# Shaping a minibinder for the thioesterase YigI

The target is YigI, a thioesterase that hydrolyzes medium- and long-chain acyl-CoA molecules. The site of interest is a stretch of its beta strands and the neighboring loops, and the binder is a helical miniprotein of 66 residues.

Target sequence: MPEFAEFTPKDADFAERVRASFARQTVMDLIGARLGRVAPGEVEIELPFRPDLCQQHGFFHAGVTSTIADSAAGYAGYSLFAADSSVLTVEFKINLLAPADGELLRAVGRVVKPGRTLTVTEAEVSVVKNGRAKPCARLSQTLMCLAGRPDIPEAG

Starting binder: SYAPIFELLDAAAAAVRDSGGDPEEVFRRVHKRYVEAAKGKDPGMAKLLLEDEDDLLETVEHRLRQ

Folding the sequences together gives this model.
């Protein structure tokens, strides 16, 4: 059983900030991704299957898998940042562990190590087929908190 | 620019891999070099590197486990 990390967000409105940021990512509309659970240090993104999201064998393309994993891990970290902060992805590595063969991808991002400037996060992507979820990718990510640089700059 | 943070992380990880030495000891030598290079040219960066030393070390250690 995975051990739940309990985090206290710096900003009570963290979920609204995550939702607003997700809504501004036009790529999510393009691929049809949806934001799921938003909790402190844990964010879920789902992607329903469409034939135009596929690689040459009819499975989800690794690019869309990577897109939702990157954002789920990023928002997990962002959910713990102060309201006047934004996020910069320093790096990520994704391992594609199994074919993404199914009706839905589900990425769950989690904070591994919070920090003042750098936060380490991870995401696990599962593919759902016939009601069963199987892991198909794992991502590790390092984020930088840009304190004092809000996601939407104030009018100057 | 945030480039010095990325450069420090890369340099420290590479130095640990190349030496096989204690990651903390190697990191602190590389970190000191980057702090000194930032002083006078980018005081904000030098301050950030000093304030975040432990977080930067933990990030390097995490990279080495990947």
């Amino acid at each position: 059983m995975p051990e739940f990390a309990e985090f206290t967000p710096k900003d009570a409105d963290f979920a609204e900030r995550v939702r607003a940021s997700f809504a501004r990512q036009t790529v999510m509309d393009l691929i049809g991704a949806r934001l799921g659970r938003v909790a402190p240090g844990e964010v879920e993104i789902e992607l329903p299957f469409r034939p135009d999201l596929c690689q040459q064998h009819g499975f989800f393309h690794a690019g869309v898998t990577s897109t939702i994993a990157d954002s789920a891990a990023g928002y997990a970290g962002y959910s713990l940042f102060a309201a006047d902060s934004s996020v910069l992805t320093v790096e990520f590595k994704i391992n594609l562990l199994a074919p993404a063969d199914g009706e839905l991808l589900r990425a769950v991002g989690r904070v591994v190590k919070p920090g003042r400037t750098l936060t380490v996060t991870e995401a696990e992507v599962s593919v759902v087929k016939n009601g069963r979820a199987k892991p198909c990718a794992r991502l590790s990510q390092t984020l930088m908190c840009l304190a004092g640089r809000p996601d939407i700059p104030e009018a100057g | 620019s945030y480039a010095p943070i990325f450069e420090l992380l890369d340099a420290a990880a590479a130095a640990v891999r190349d030496s096989g030495g204690d990651p903390e000891e190697v990191f602190r030598r590389v970190h000191k070099r980057y702090v000194e290079a930032a002083k006078g040219k980018d005081p904000g960066m030098a301050k950030l590197l000093l304030e975040d030393e432990d977080d930067l070390l933990e990030t390097v250690e995490h990279r080495l486990r990947q």

Every structure and every change in binding described here is computed, with nothing measured at the bench. Each candidate is made from the parent, meaning the best design so far, and compared with it. Residues belong to the binder unless labelled as the target's. The first parent is the starting design, which has no reliable placement on YigI.

## The binder's helices and loops

Q: If I introduce Y2N/D55N/R63Y, does binding go down?

A: Yes, it is predicted to drop. The substitutions remove an aromatic ring near the N-terminus and two charges from helix 3. Neither design docks convincingly, so contacts cannot explain the loss.

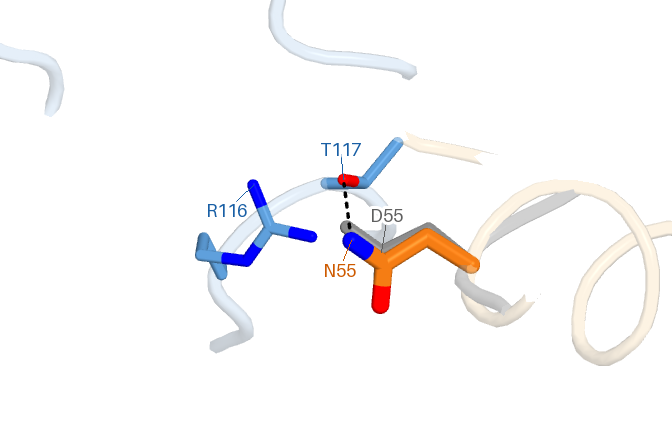
D55N near target R116 and T117, with the old binder laid onto the new pose, the old side chain gray, the new one orange and target residues blue. Dashes in these pictures mark polar contacts in a single prediction; some don't hold up in repeat predictions, and the text doesn't count them.

Q: Does D52N/R63H compromise binding relative to the parent?

A: Yes, the prediction is worse. Helix 3 trades an acid for its neutral amide and arginine for the shorter histidine. The pose stays uncertain, and neither substitution can be singled out.

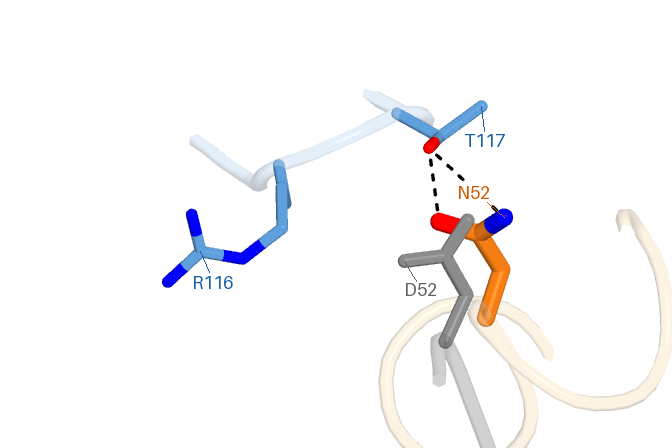
D52N with target R116 and T117.

Q: Can I order F6E/Q66Y without worrying about losing binding?

A: No, binding is expected to fall. An acid replaces a hydrophobic ring in helix 1, while the C-terminus gains a ring. Without a dependable pose, the cause remains open.

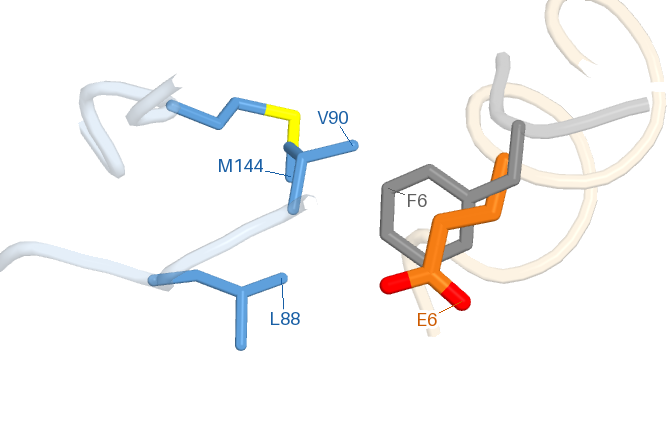
F6E beside target L88, V90 and M144.

Q: Will K41T let the binder engage the target more strongly?

A: No, about as strongly in the prediction. Replacing this loop lysine with a small, neutral threonine leaves the binder's placement unresolved.

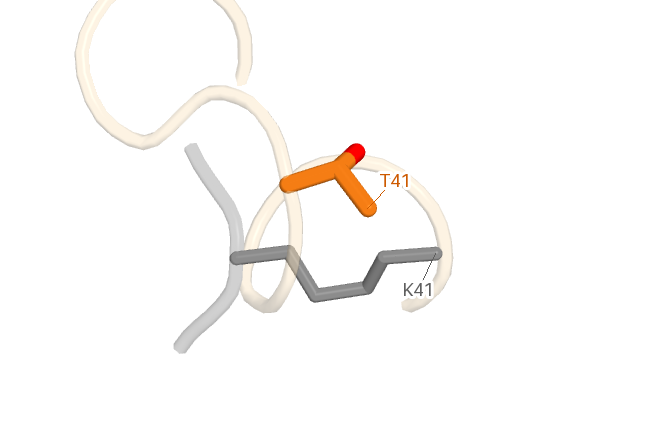
K41T, with no target residue close enough to draw.

Q: For A37K/A38L, which way does binding move, if at all?

A: Predicted binding stays about level. Two helix 2 alanines become larger residues, one charged and one hydrophobic, and no clear binding mode emerges.

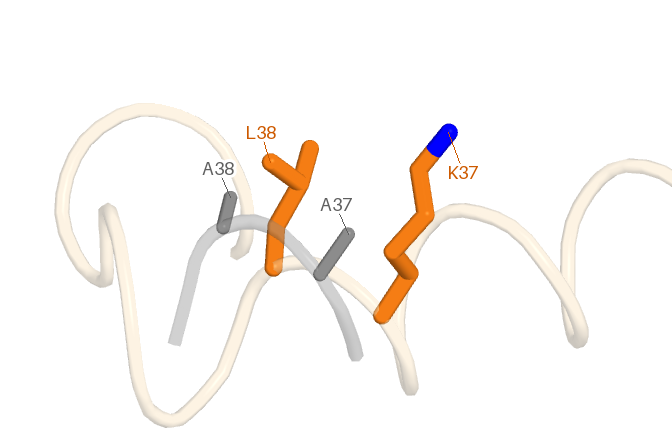
A37K/A38L, with no target residue within drawing range.

Q: If I introduce F6Y/L9S, does binding go down?

A: Yes, computed binding drops. Both substitutions make helix 1 more polar. Losing hydrophobic surface might matter, but there are no trustworthy contacts to check that against.

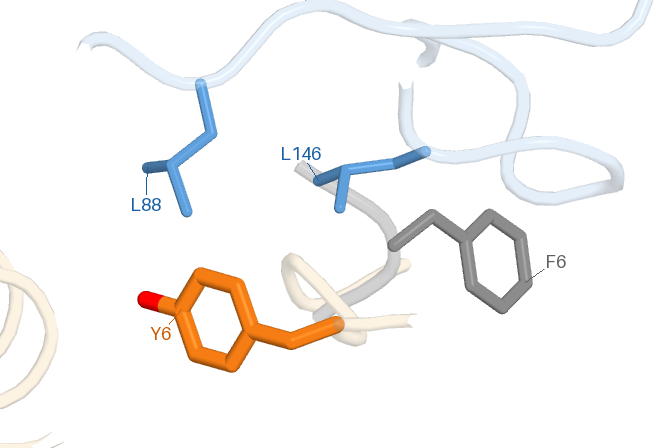
F6Y near target L88 and L146, with the old binder laid onto the new pose.

Q: Does V30Q compromise binding relative to the parent?

A: No, the predictions roughly match. A longer, polar side chain replaces valine in helix 2, and the docking remains uncertain.

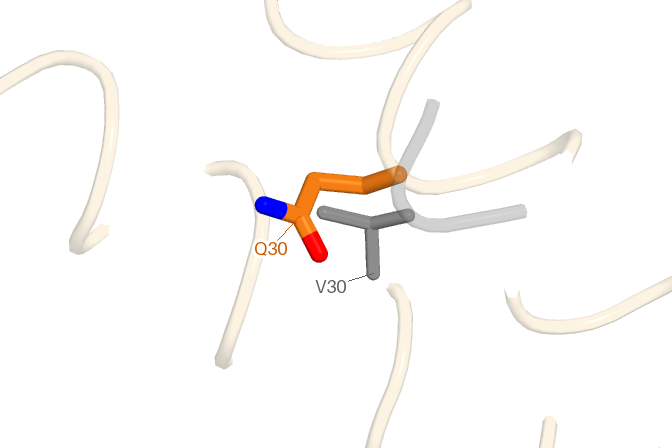
V30Q, with no target residue near enough to show.

Q: Can I order A15E/H31N/Y34F without worrying about losing binding?

A: Yes, predicted binding holds steady. Helix 1 gains an acid, while helix 2 swaps histidine for an amide and loses a hydroxyl. The binder still has no settled position, and the starting design remains the parent.

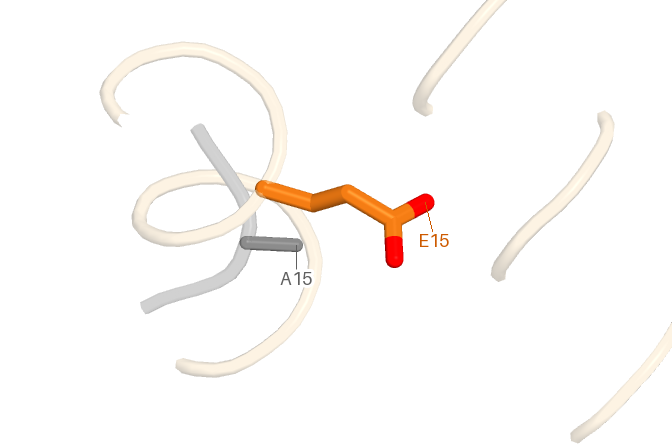
A15E, with no target residue close enough to appear.

Q: Will Y2F/D55E/L56Y let the binder engage the target more strongly?

A: No, modelled binding is about the same. Position 2 stays aromatic, 55 stays acidic and 56 gains a ring. With both poses uncertain, this tie says little about what a formed interface would tolerate.

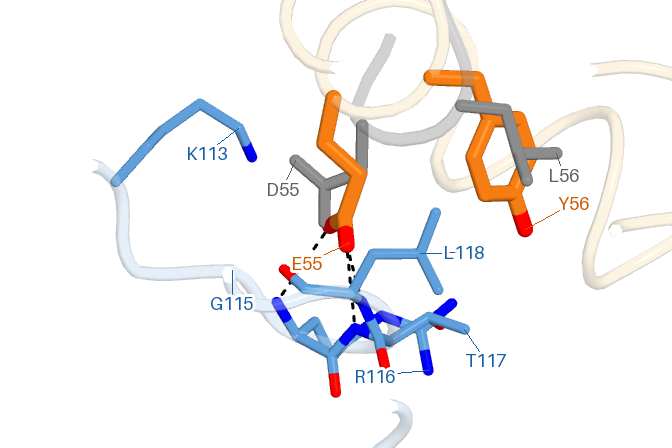
D55E/L56Y near target K113, G115, R116, T117 and L118.

## The end of helix 3 and the target's strands

Q: For R63K, which way does binding move, if at all?

A: Upward: predicted binding improves. The binder now takes a well-defined pose, in which K63 on helix 3 forms a salt bridge with target E91.

Arginine is also positive, so charge alone cannot explain the gain. Lysine's slimmer tip may fit better against this strand, while the earlier tyrosine and histidine, each tried with other substitutions, offer neither its shape nor its dependable charge. R63K is carried forward.

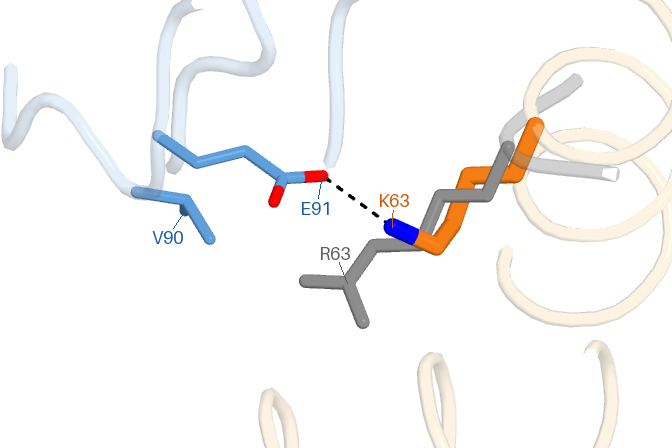
R63K with target V90 and E91.

Q: If I introduce F6Y/H62N, does binding go down?

A: Yes, it drops sharply in the prediction. In the parent, F6 rests on target L88 and V90, and H62 lies against target V112, K113 and V120. The candidate loses its defined pose.

A hydroxyl may be unwelcome on the first, hydrophobic patch, and a short polar amide may cover the second poorly. F6Y has now appeared in two losing candidates, but never alone, so its share is unknown.

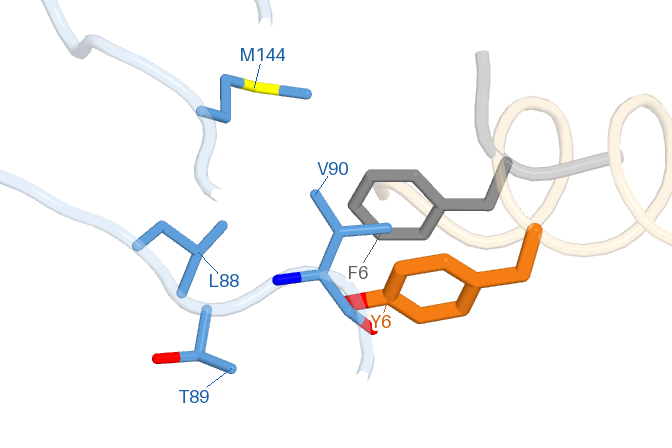
F6Y beside target L88, T89, V90 and M144.

Q: Does H62V compromise binding relative to the parent?

A: No, it is a predicted improvement. V62 keeps histidine's packing against target K113 and V120 but no longer reaches target V112. Elsewhere, D55 stops packing against target L118, and Q66 loses its hydrogen bond to target S140.

These losses do not explain a gain. Plausibly, a compact hydrocarbon suits the target's valine and the aliphatic stem of its lysine better than a polar ring does. H62V joins the parent.

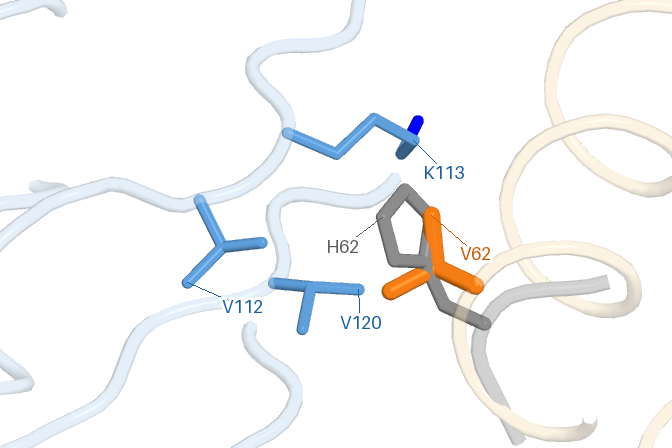
H62V with target V112, K113 and V120.

## Around the target's K113 to L118 turn

Q: Can I order D55F without worrying about losing binding?

A: No, expected binding falls steeply. D55 forms a salt bridge with target K113, sits against target G115 and hydrogen-bonds to the backbone of target T117 and L118. With phenylalanine there, the binder can no longer be placed reliably.

A small carboxylate can accept backbone hydrogen bonds while pairing with a lysine. A bulky nonpolar ring can do neither, which likely explains the damage from this single substitution.

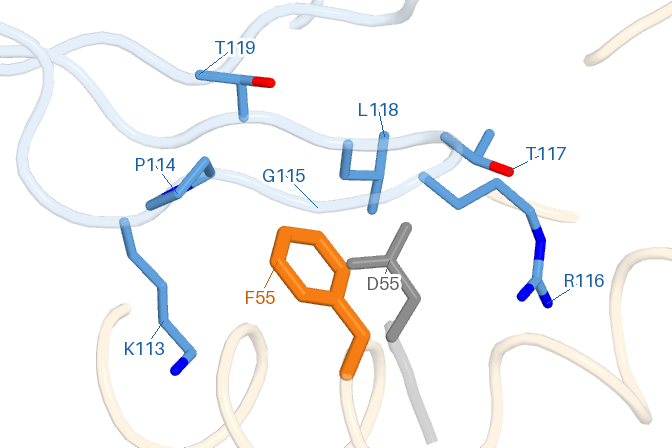
D55F beside target residues K113 through T119.

Q: Will L9Y/T59D let the binder engage the target more strongly?

A: No, far less strongly, according to the prediction. Both original side chains lean on target L118, and T59 also hydrogen-bonds to target K113. After the substitutions, the pose becomes uncertain.

Aspartate might seem a natural partner for that lysine, but it lacks threonine's methyl group and puts charge beside a leucine. Tyrosine could also crowd the same spot. Either or both may be responsible.

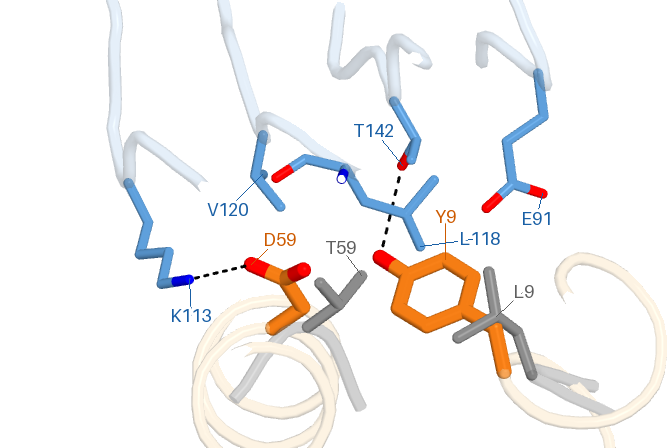
L9Y/T59D with target E91, K113, L118, V120 and T142.

## Helices 1 and 3 across the sheet

Q: For F6P/Q66M, which way does binding move, if at all?

A: Upward: computed binding improves. P6 sits on target V90, as F6 does in the parent. Where Q66 only grazes target V120 and S140, M66 settles against target V112 and V120. I5 gains contact with target L118 and E58 with target K113, while D55 loses its packing against target G115.

Methionine's flexible, nonpolar chain plausibly suits the valines, and proline is often tolerated near the start of a helix. The credit cannot be divided, and both substitutions are kept.

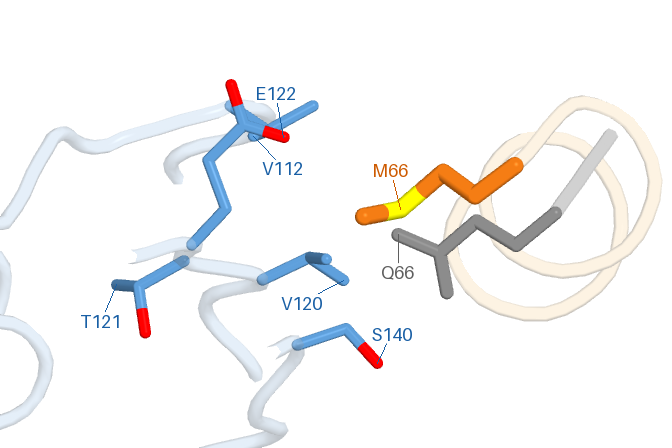
Q66M among target V112, V120, T121, E122 and S140.

Q: If I introduce A13I/G44E/L56I, does binding go down?

A: No, it is predicted to go up. Positions 13 and 44 make no consistent contact with the target before or after, and I56 takes over leucine's place against target L118. Elsewhere, D55 gains a backbone hydrogen bond with target K113, and K63 gains a hydrogen bond to target T142.

Isoleucine's branching might adjust how helix 3 sits, or replacing glycine might steady that helix, but no substitution is tested alone. All three enter the parent.

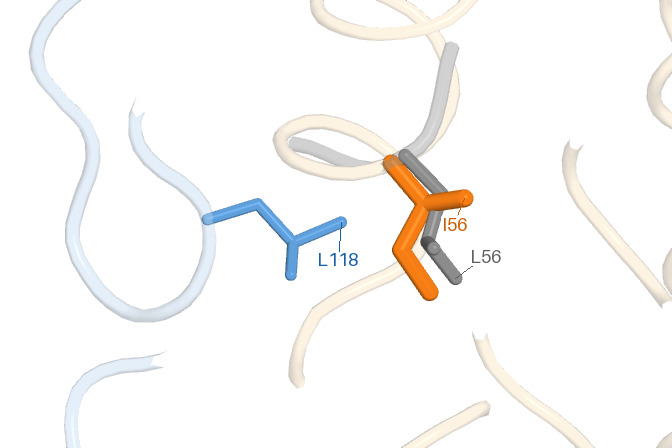
L56I against target L118.

Q: Does P6A/A37K compromise binding relative to the parent?

A: No, it roughly matches the parent in the prediction. A6 only brushes target V90, where proline packs against it, and position 37 has no lasting target contact either way. I5 picks up target M144, and D10 no longer sits close to the like-charged target E91.

These small shifts may offset one another. The parent keeps P6 and A37.

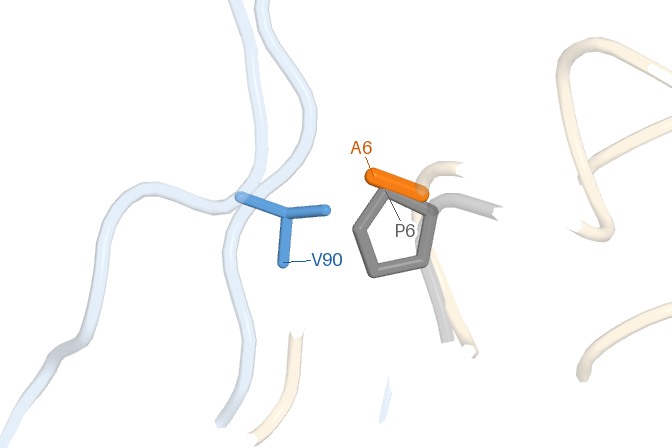
P6A next to target V90.

Q: Can I order L9T/T59Y/M66L without worrying about losing binding?

A: No, a large loss is predicted. In the parent, L9 skims target E91, L118 and T142, while M66 lies on target V120 and E122. T59 hydrogen-bonds to target K113 and touches target L118. The candidate has no dependable pose.

Tyrosine may be too large for threonine's space. Both candidates that replace T59 fare badly, but both also replace L9, so the evidence is only suggestive.

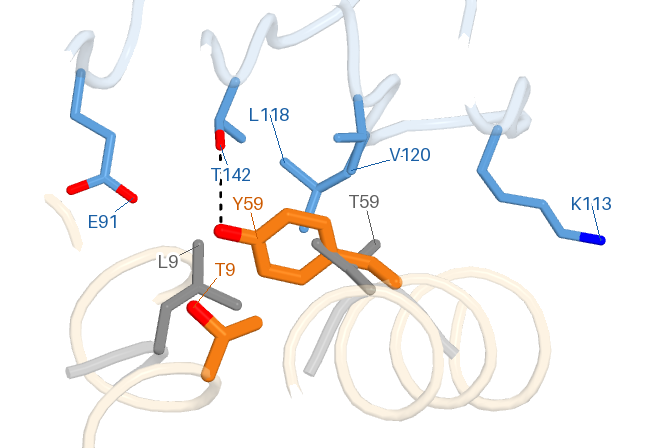
L9T/T59Y with target E91, K113, L118, V120 and T142.

Q: Will D55M/I56W let the binder engage the target more strongly?

A: No, modelled binding is much weaker. M55 rests against target T117 and L118 but gives up aspartate's salt bridge and hydrogen bonds. W56 still contacts target L118. D52 loses its hydrogen bond and packing with target T117, and Y2 comes off target L146.

New contacts do appear: I5 with target M144, M66 with target S140, and a salt bridge from E58 to target K113. They apparently cannot replace the polar network at the turn. That reading agrees with D55F, although tryptophan's bulk may contribute.

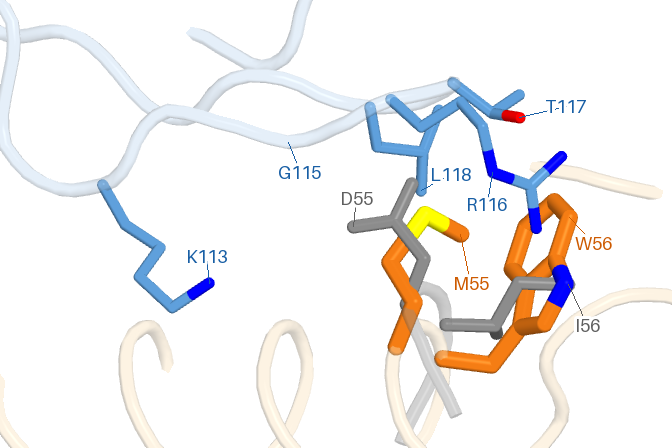
D55M/I56W near target K113, G115, R116, T117 and L118.

## The whole interface

The best design carries F6P/A13I/G44E/L56I/H62V/R63K/Q66M. Its predicted binding is far better than the starting design's, and its interface is modelled with confidence.

Final binder: SYAPIPELLDAAIAAVRDSGGDPEEVFRRVHKRYVEAAKGKDPEMAKLLLEDEDDILETVEVKLRM

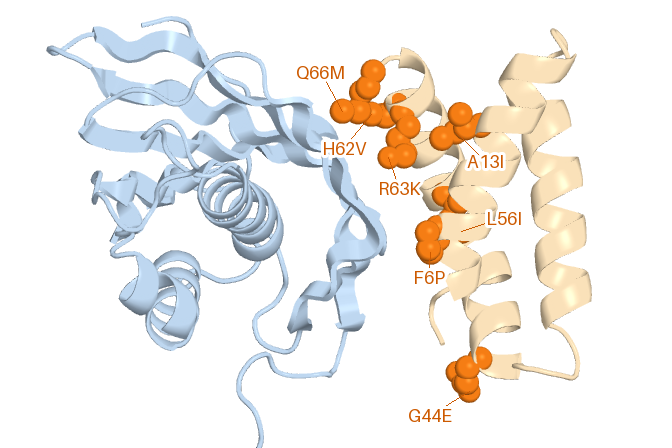
The final complex, with the target pale blue, the binder pale orange and side chains that differ from the start shown as orange spheres.

The predictions favor a binder whose helix 3 grips the target's turn with small polar side chains. Aspartate at 55 has the clearest support, pairing with target K113 and the backbone of target T117 and L118. On either side, D52 engages target R116 and T117, and T59 hydrogen-bonds to target K113. Farther along, single substitutions support a compact valine at 62 against target K113 and V120, and a lysine at 63 opposite target E91.

Around these, the favored design covers the strands with largely nonpolar side chains, though their individual contributions are untested. I5 and I56 meet target L118, L48 meets target M144, and M66 meets target V120. The ring of Y2 spans target L88, M144 and L146, and position 6 near target V90 can be as small as proline or alanine.

The predictions argue most directly against a hydrophobic replacement for D55. With less certainty, because the substitutions come in groups, they also discourage aspartate or tyrosine at 59, polar replacements for L9, glutamate or tyrosine at 6, asparagine at 62 and tryptophan at 56.